Target, a PaaI family thioesterase from Roseobacteraceae: MSARETPMGEGFAPGPFQRLIGLEAPVIADGRATIRLVLGPDHMNRQDRPHGGLICTLLDCAMGEAVSHREGLPPYRSLTLNMSTSFLAAATGASITAEGWRTGGGRTTVFAEAVVRDEDGTVLATAQGTFRVKEP

Starting design, a 66-residue minibinder: DDDDDADSELLLRHLSAADREALLRMLRRFAERYGTEDVSGMSDAELASYALQLAFEHPGNFPFAN

Structure prediction before any mutation:
Amino acid sequence: MSARETPMGEGFAPGPFQRLIGLEAPVIADGRATIRLVLGPDHMNRQDRPHGGLICTLLDCAMGEAVSHREGLPPYRSLTLNMSTSFLAAATGASITAEGWRTGGGRTTVFAEAVVRDEDGTVLATAQGTFRVKEP
Amino acid sequence: DDDDDADSELLLRHLSAADREALLRMLRRFAERYGTEDVSGMSDAELASYALQLAFEHPGNFPFAN
Repeated sequence: MSARETPMGEGFAPGPFQRLIGLEAPVIADGRATIRLVLGPDHMNRQDRPHGGLICTLLDCAMGEAVSHREGLPPYRSLTLNMSTSFLAAATGASITAEGWRTGGGRTTVFAEAVVRDEDGTVLATAQGTFRVKEP
Repeated sequence: DDDDDADSELLLRHLSAADREALLRMLRRFAERYGTEDVSGMSDAELASYALQLAFEHPGNFPFAN
């Protein structure tokens, strides 16, 4: 992921941590936010697999983008209040992809879910989260 | 306002008892440290509404502002 991104009118501009780890720009369509990461050596744990915290970061970012997005409007500001994650498989491909989507809530409290998949579609991890949102 | 309190009740009911208790403990400490209101008489929903609004006003001091 480049440290510079061209504005596309989709997704939020990356923060310093997203730039550090190299998350690709989010793609938001049909209420789902998708974020891809090409894996490199700095993403790995001691067993040469993507670090569990990195996986959590992708899940949180995908849910955050999904809960923040508004069609034709500036995104909501958001707070991650709670996140629960299940780790289900080890990555074997060169990239992983997170997808997040809203599942419920009200005007300011939003529930979301996300999944991270390997290149072959294998589910590597899932999460559910609770967010507070506010207009900018 | 009343809409914020209703959403805060929705938030708190959604969480497990353990997660709710942990969140409320953190929110109370946050409100006591950074807020100006006496929170001792607030319901849990009122506290959550107040503290989360403070978090948007002081995002650098909240654990997971995005």

The site is mostly β-strand, comprising target R77 to N82, T109, F111 and T130 to K134, along with the G105 to T108 loop and helical D60. The binder meets it with three helices, a connecting loop and a C-terminal tail. Every structure and binding outcome here comes from computation, not measurement.

## Round 1: D7L+F56Q+N66H

Binder D7, in helix 1, hydrogen-bonds to target R107, T108 and T109. F56, in helix 3, lies against target R77 to L79 and R132 to K134, and the tail's N66 bonds to target S78 and T80. Adding these substitutions should make binding much weaker. No reliable pose emerges, so their effects cannot be separated.

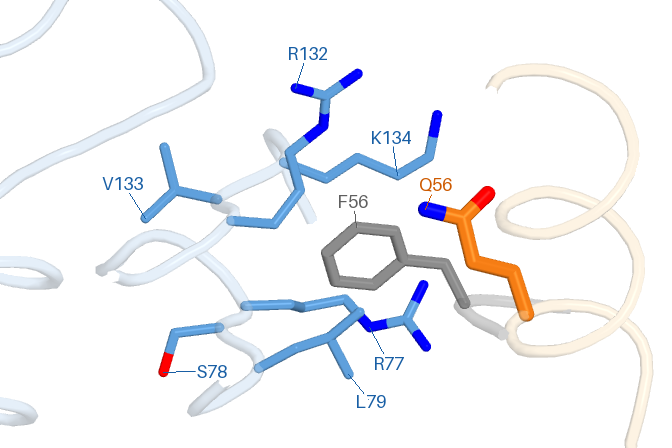
F56Q overlaid on the parent pose near target R77 to L79 and R132 to K134, with the old side chain gray, the new one orange and target residues blue. The close-ups each come from a single predicted structure, whose polar contacts are dashed; the description keeps to bonds found in a majority of the models.

## Round 2: S8D+L15P

Binder S8, in helix 1, hydrogen-bonds to target R132, and L15, in the following loop, touches target N82. Predicted binding falls far below that of the parent sequence. The binder has no dependable placement; proline may distort the loop, but aspartate could also be responsible.

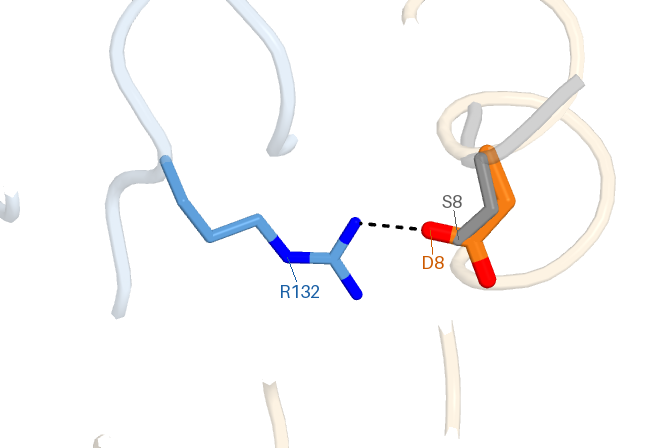
S8D beside target R132.

## Round 3: F56Y

Binder F56, which contacts six target residues, gains a hydroxyl. The predicted outcome is a steep decline, with no convincing pose. The ring's snug surroundings probably cannot accommodate an extra polar group.

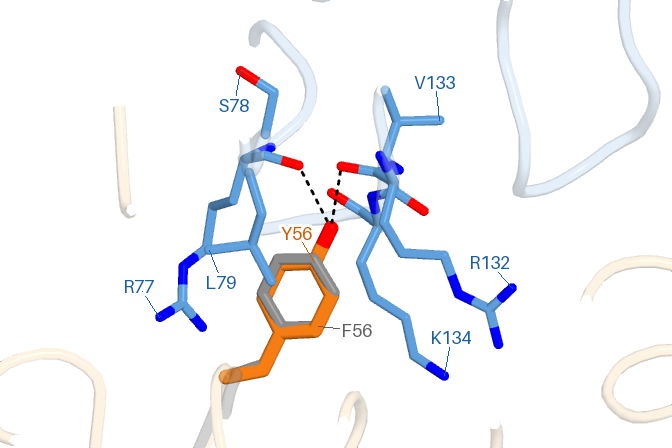
F56Y among target R77 to L79 and R132 to K134.

## Round 4: F56W+A65K+N66V

Binder F56 changes along with two tail residues: A65, which grazes target S78 and L79, and N66, which bonds to S78 and T80. Together these should weaken binding. W56 keeps the same packing partners, but V66 shifts to target D60 and the tail loses its bonds to S78 and T80, a plausible cause.

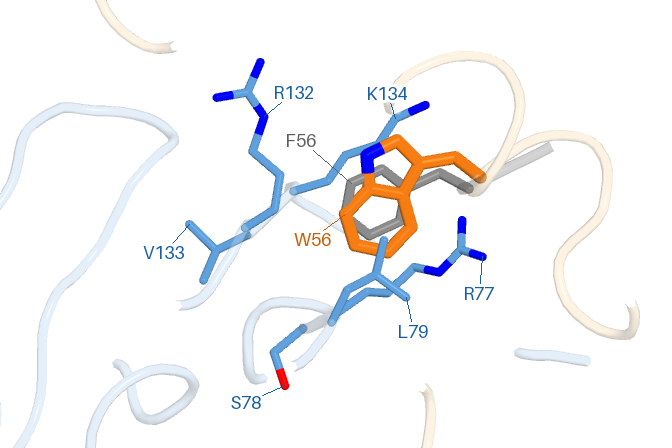
F56W among target R77 to L79 and R132 to K134.

## Round 5: Q53L+F64G

Binder Q53, in helix 3, hydrogen-bonds to target K134, while the tail's F64 rests on target T80 and pairs with its backbone. Predicted binding rises, and this variant becomes the parent sequence. L53 lies against K134, and G64 keeps the backbone bond, so the ring appears dispensable. Either substitution could supply the gain.

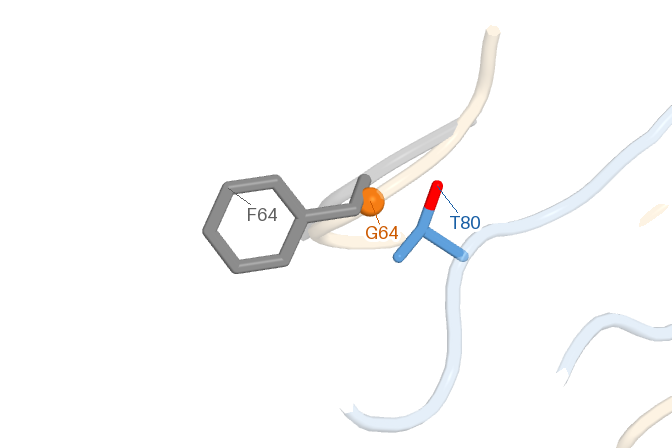
F64G beside target T80.

## Round 6: A55I

Binder A55, in helix 3, only brushes target L79. The computed outcome is an improvement, and I55 is carried forward. The larger side chain packs against L79, probably burying hydrophobic surface that a methyl group leaves exposed.

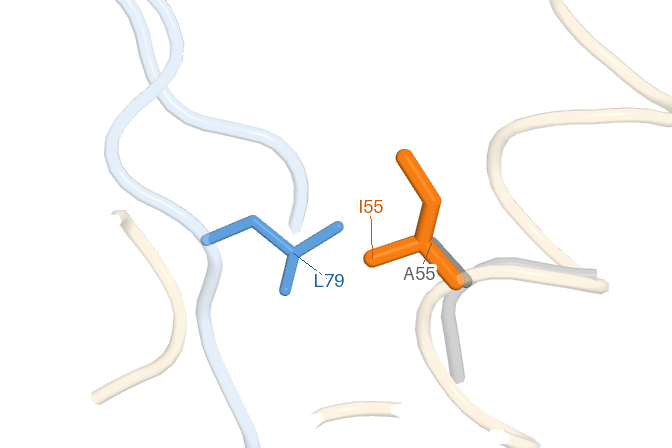
A55I beside target L79.

## Round 7: A17P

Binder A17, early in helix 2, makes no lasting target contact. Adding proline should leave binding about the same, so the parent sequence stays. P17 is also away from the interface, and helices often tolerate proline in their first turn.

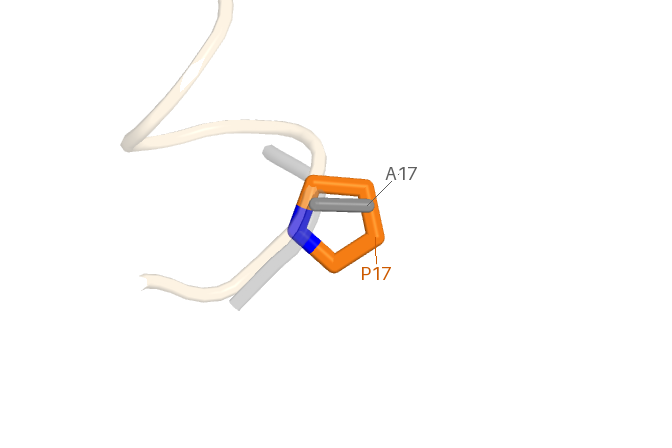
A17P, with no target residue close enough to draw.

## Round 8: F56D+F62H

Binder F56 sits between two target strands, and the tail's F62 covers target L79 and L81. Predicted binding drops sharply, and no trustworthy pose remains. Polar replacements probably suit these leucines poorly, though neither substitution is isolated.

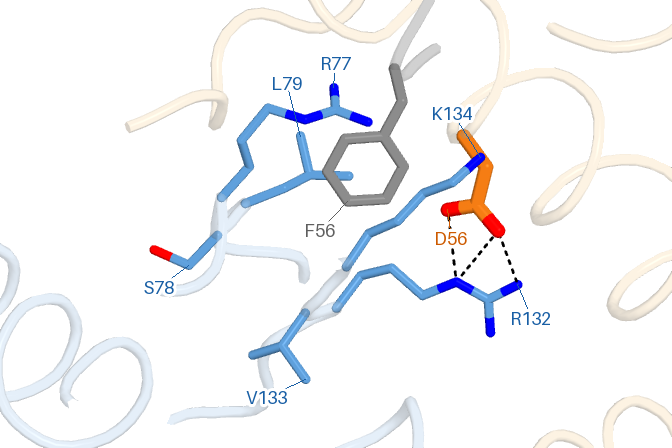
F56D among target R77 to L79 and R132 to K134.

## Round 9: L52V+L53N

In helix 3, binder L52 contacts target L81 and R132, and L53 contacts target K134. The modelled result is a decline in binding. V52 loses L81 and N53 scarcely reaches K134, suggesting that both side chains are too short.

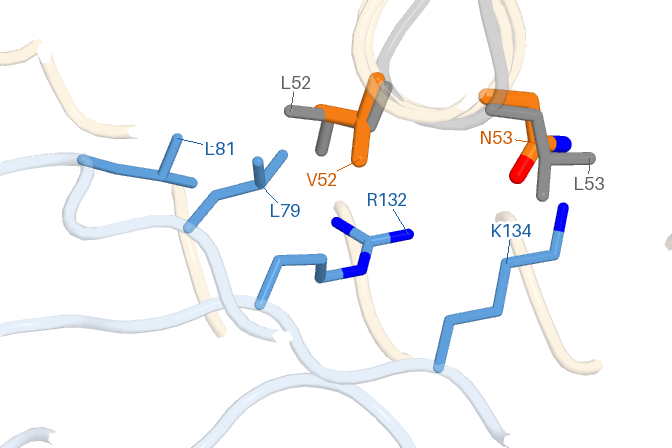
L52V+L53N near target L79, L81, R132 and K134.

## Round 10: L10M

Binder L10, in helix 1, lies against target G105 and F111. Methionine here should make little difference to binding, and it is not retained. M10 touches the same residues, as befits a hydrophobic side chain of similar size.

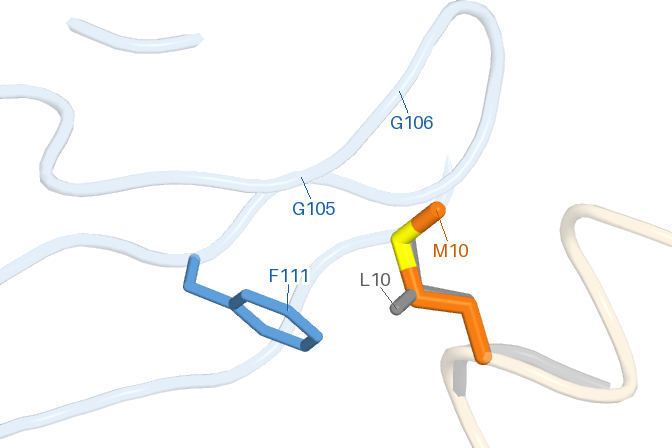
L10M near target G105, G106 and F111.

## Round 11: L52M+A65I

Binder L52 spans target L81 and R132, while A65 skims target S78 and L79. Predicted binding is far down on the parent sequence. Both new side chains pack against L79, and binder F62 loses target L81. Crowding around L79 may displace that ring.

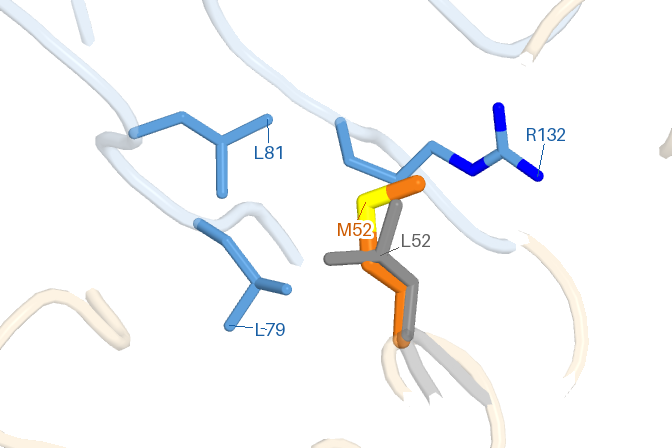
L52M near target L79, L81 and R132.

## Round 12: L11F+S49A

Binder L11, in helix 1, nestles against target L81, T109 and T130; S49, in helix 3, grazes target R132. The computed outcome is a large decline. Contacts are unchanged and do not explain it, though F11 may be too bulky.

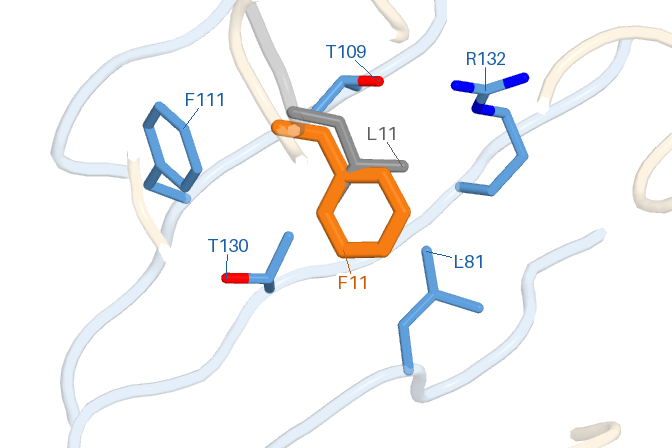
L11F among target L81, T109, F111, T130 and R132.

## Round 13: L10E+L53D+G64F

Binder L10 touches target G105 and F111, L53 touches K134, and G64 pairs with T80. These substitutions should make binding much weaker. F64 regains its packing on T80, but E10 loses G105 and D53 hardly meets K134. Charge beside an aromatic ring and a shorter reach at 53 are both possible costs.

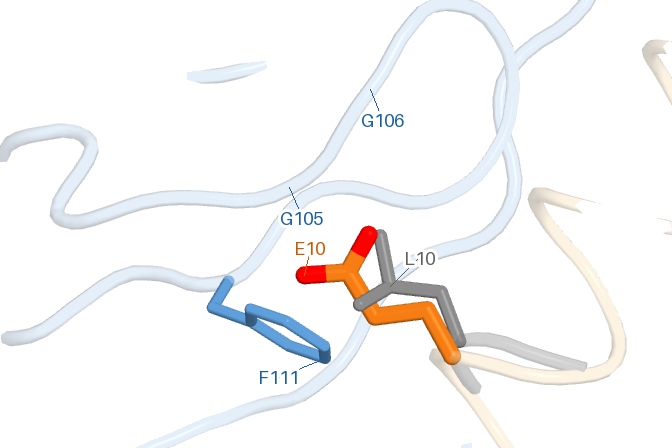
L10E near target G105, G106 and F111.

## Round 14: L52V+F56W

Binder L52 and F56, a helical turn apart, share target R132. Predicted binding is far lower than for the parent sequence. V52 again loses target L81. W56 keeps its packing partners, but binder D7, D19 and L53 lose contacts with target G106, N82 and K134, respectively, hinting that the binder sits differently.

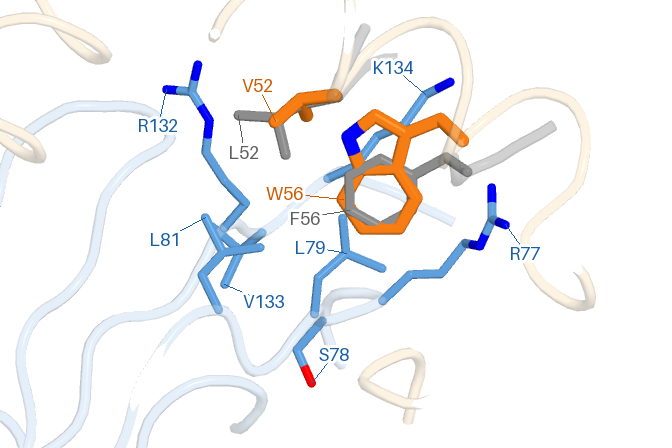
F56W+L52V near target R77 to L79, L81 and R132 to K134.

## Round 15: L10F+F56Y+G64E

Binder L10 contacts target G105 and F111, F56 lies between the strands, and G64 bonds to target T80. The prediction is a severe decline, without a credible pose. F56Y does this alone in round 3, so little can be inferred about the other two.

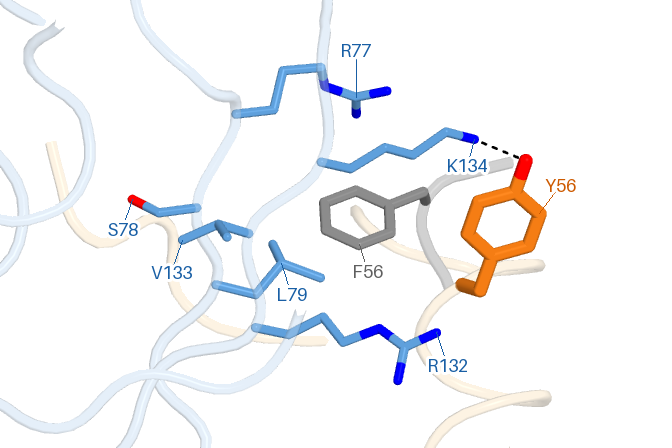
F56Y among target R77 to L79 and R132 to K134.

## Round 16: D7E+F56L+N66F

Binder D7 grips the target loop, F56 bridges the strands, and N66 bonds to target S78 and T80. Changing all three should weaken binding greatly. E7 keeps backbone bonds but loses the one to the T108 side chain. L56 loses target S78, R132 and V133, while F66 trades side-chain hydrogen bonds for packing on target C61, G64 and E65. Any of these losses could contribute.

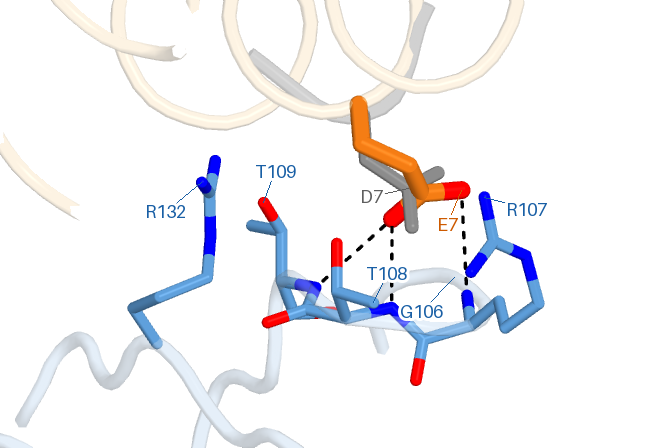
D7E near target G106 to T109 and R132.

## Round 17: L11I+S49T+L53E

Binder L11 contacts target L81, T109 and T130, S49 brushes R132, and L53 lies along K134. Predicted binding goes up, making this the parent sequence. I11 and T49 keep their predecessors' contacts, E53 forms a salt bridge with K134, and binder F62 adds target T80. Glutamate appears to reach where aspartate does not, although the gain belongs to the three substitutions jointly.

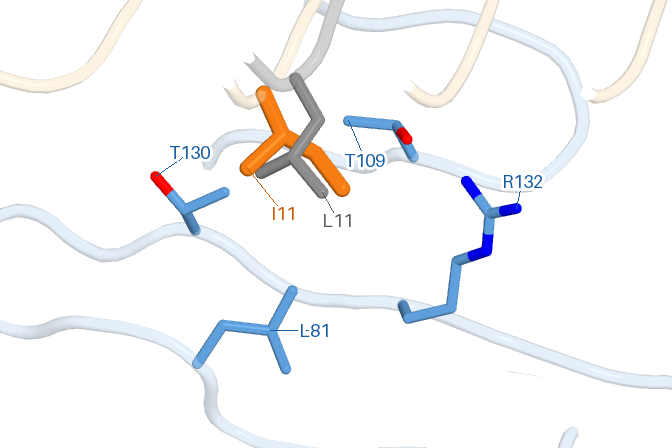
L11I among target L81, T109, T130 and R132.

## Round 18: D7E+A65W

Binder D7 hydrogen-bonds to target R107 to T109, and A65 lightly touches target S78 and L79. The computed outcome is a decline, and the parent sequence stands. E7 again loses the T108 side-chain bond. W65 packs against target R77 and L79, but binder F56 loses S78 and F62 loses T80, so the indole may disturb its neighbors.

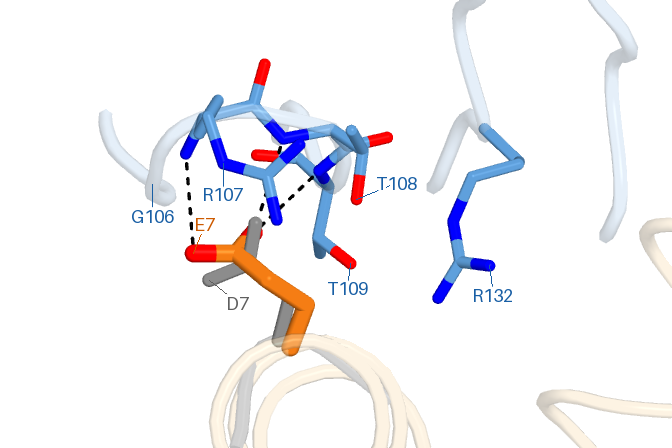
D7E near target G106 to T109 and R132.

## What the predictions favor

The best design comes from round 17 and differs from the start by L11I+S49T+Q53E+A55I+F64G. It is predicted to bind far better, with a confidently modelled interface.

Final sequence: DDDDDADSELILRHLSAADREALLRMLRRFAERYGTEDVSGMSDAELATYALELIFEHPGNFPGAN

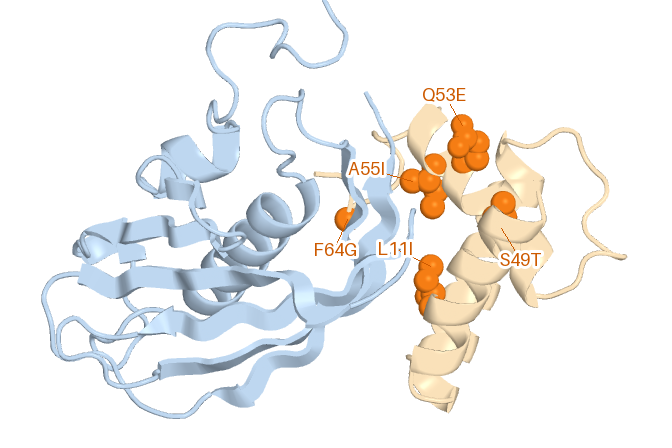
The final complex, with the target pale blue, the binder pale orange and side chains that differ from the start as orange spheres.

The predictions favor a closely fitted hydrophobic center. Binder F56 sits between the target's R77 and R132 strands, while L52, I55 and F62 cover target L79 and L81. Binder position 11 suits isoleucine or leucine, and position 10 accepts leucine or methionine.

Around this center, the models favor polar groups of the right length: binder D7 at the target loop, N66 at target S78 and T80, and E53 at target K134, where leucine also serves. Binder D4, S8 and D19 pair with target R107, R132 and N82, respectively, and position 64 appears to need only its backbone.

The clearest substitution to avoid is F56Y. The predictions also disfavor variants with other replacements at binder 56, changes at 7, 52, 62 or 66, short polar residues at 53, or more bulk at 11 or 65, although all of these are tested only in combination.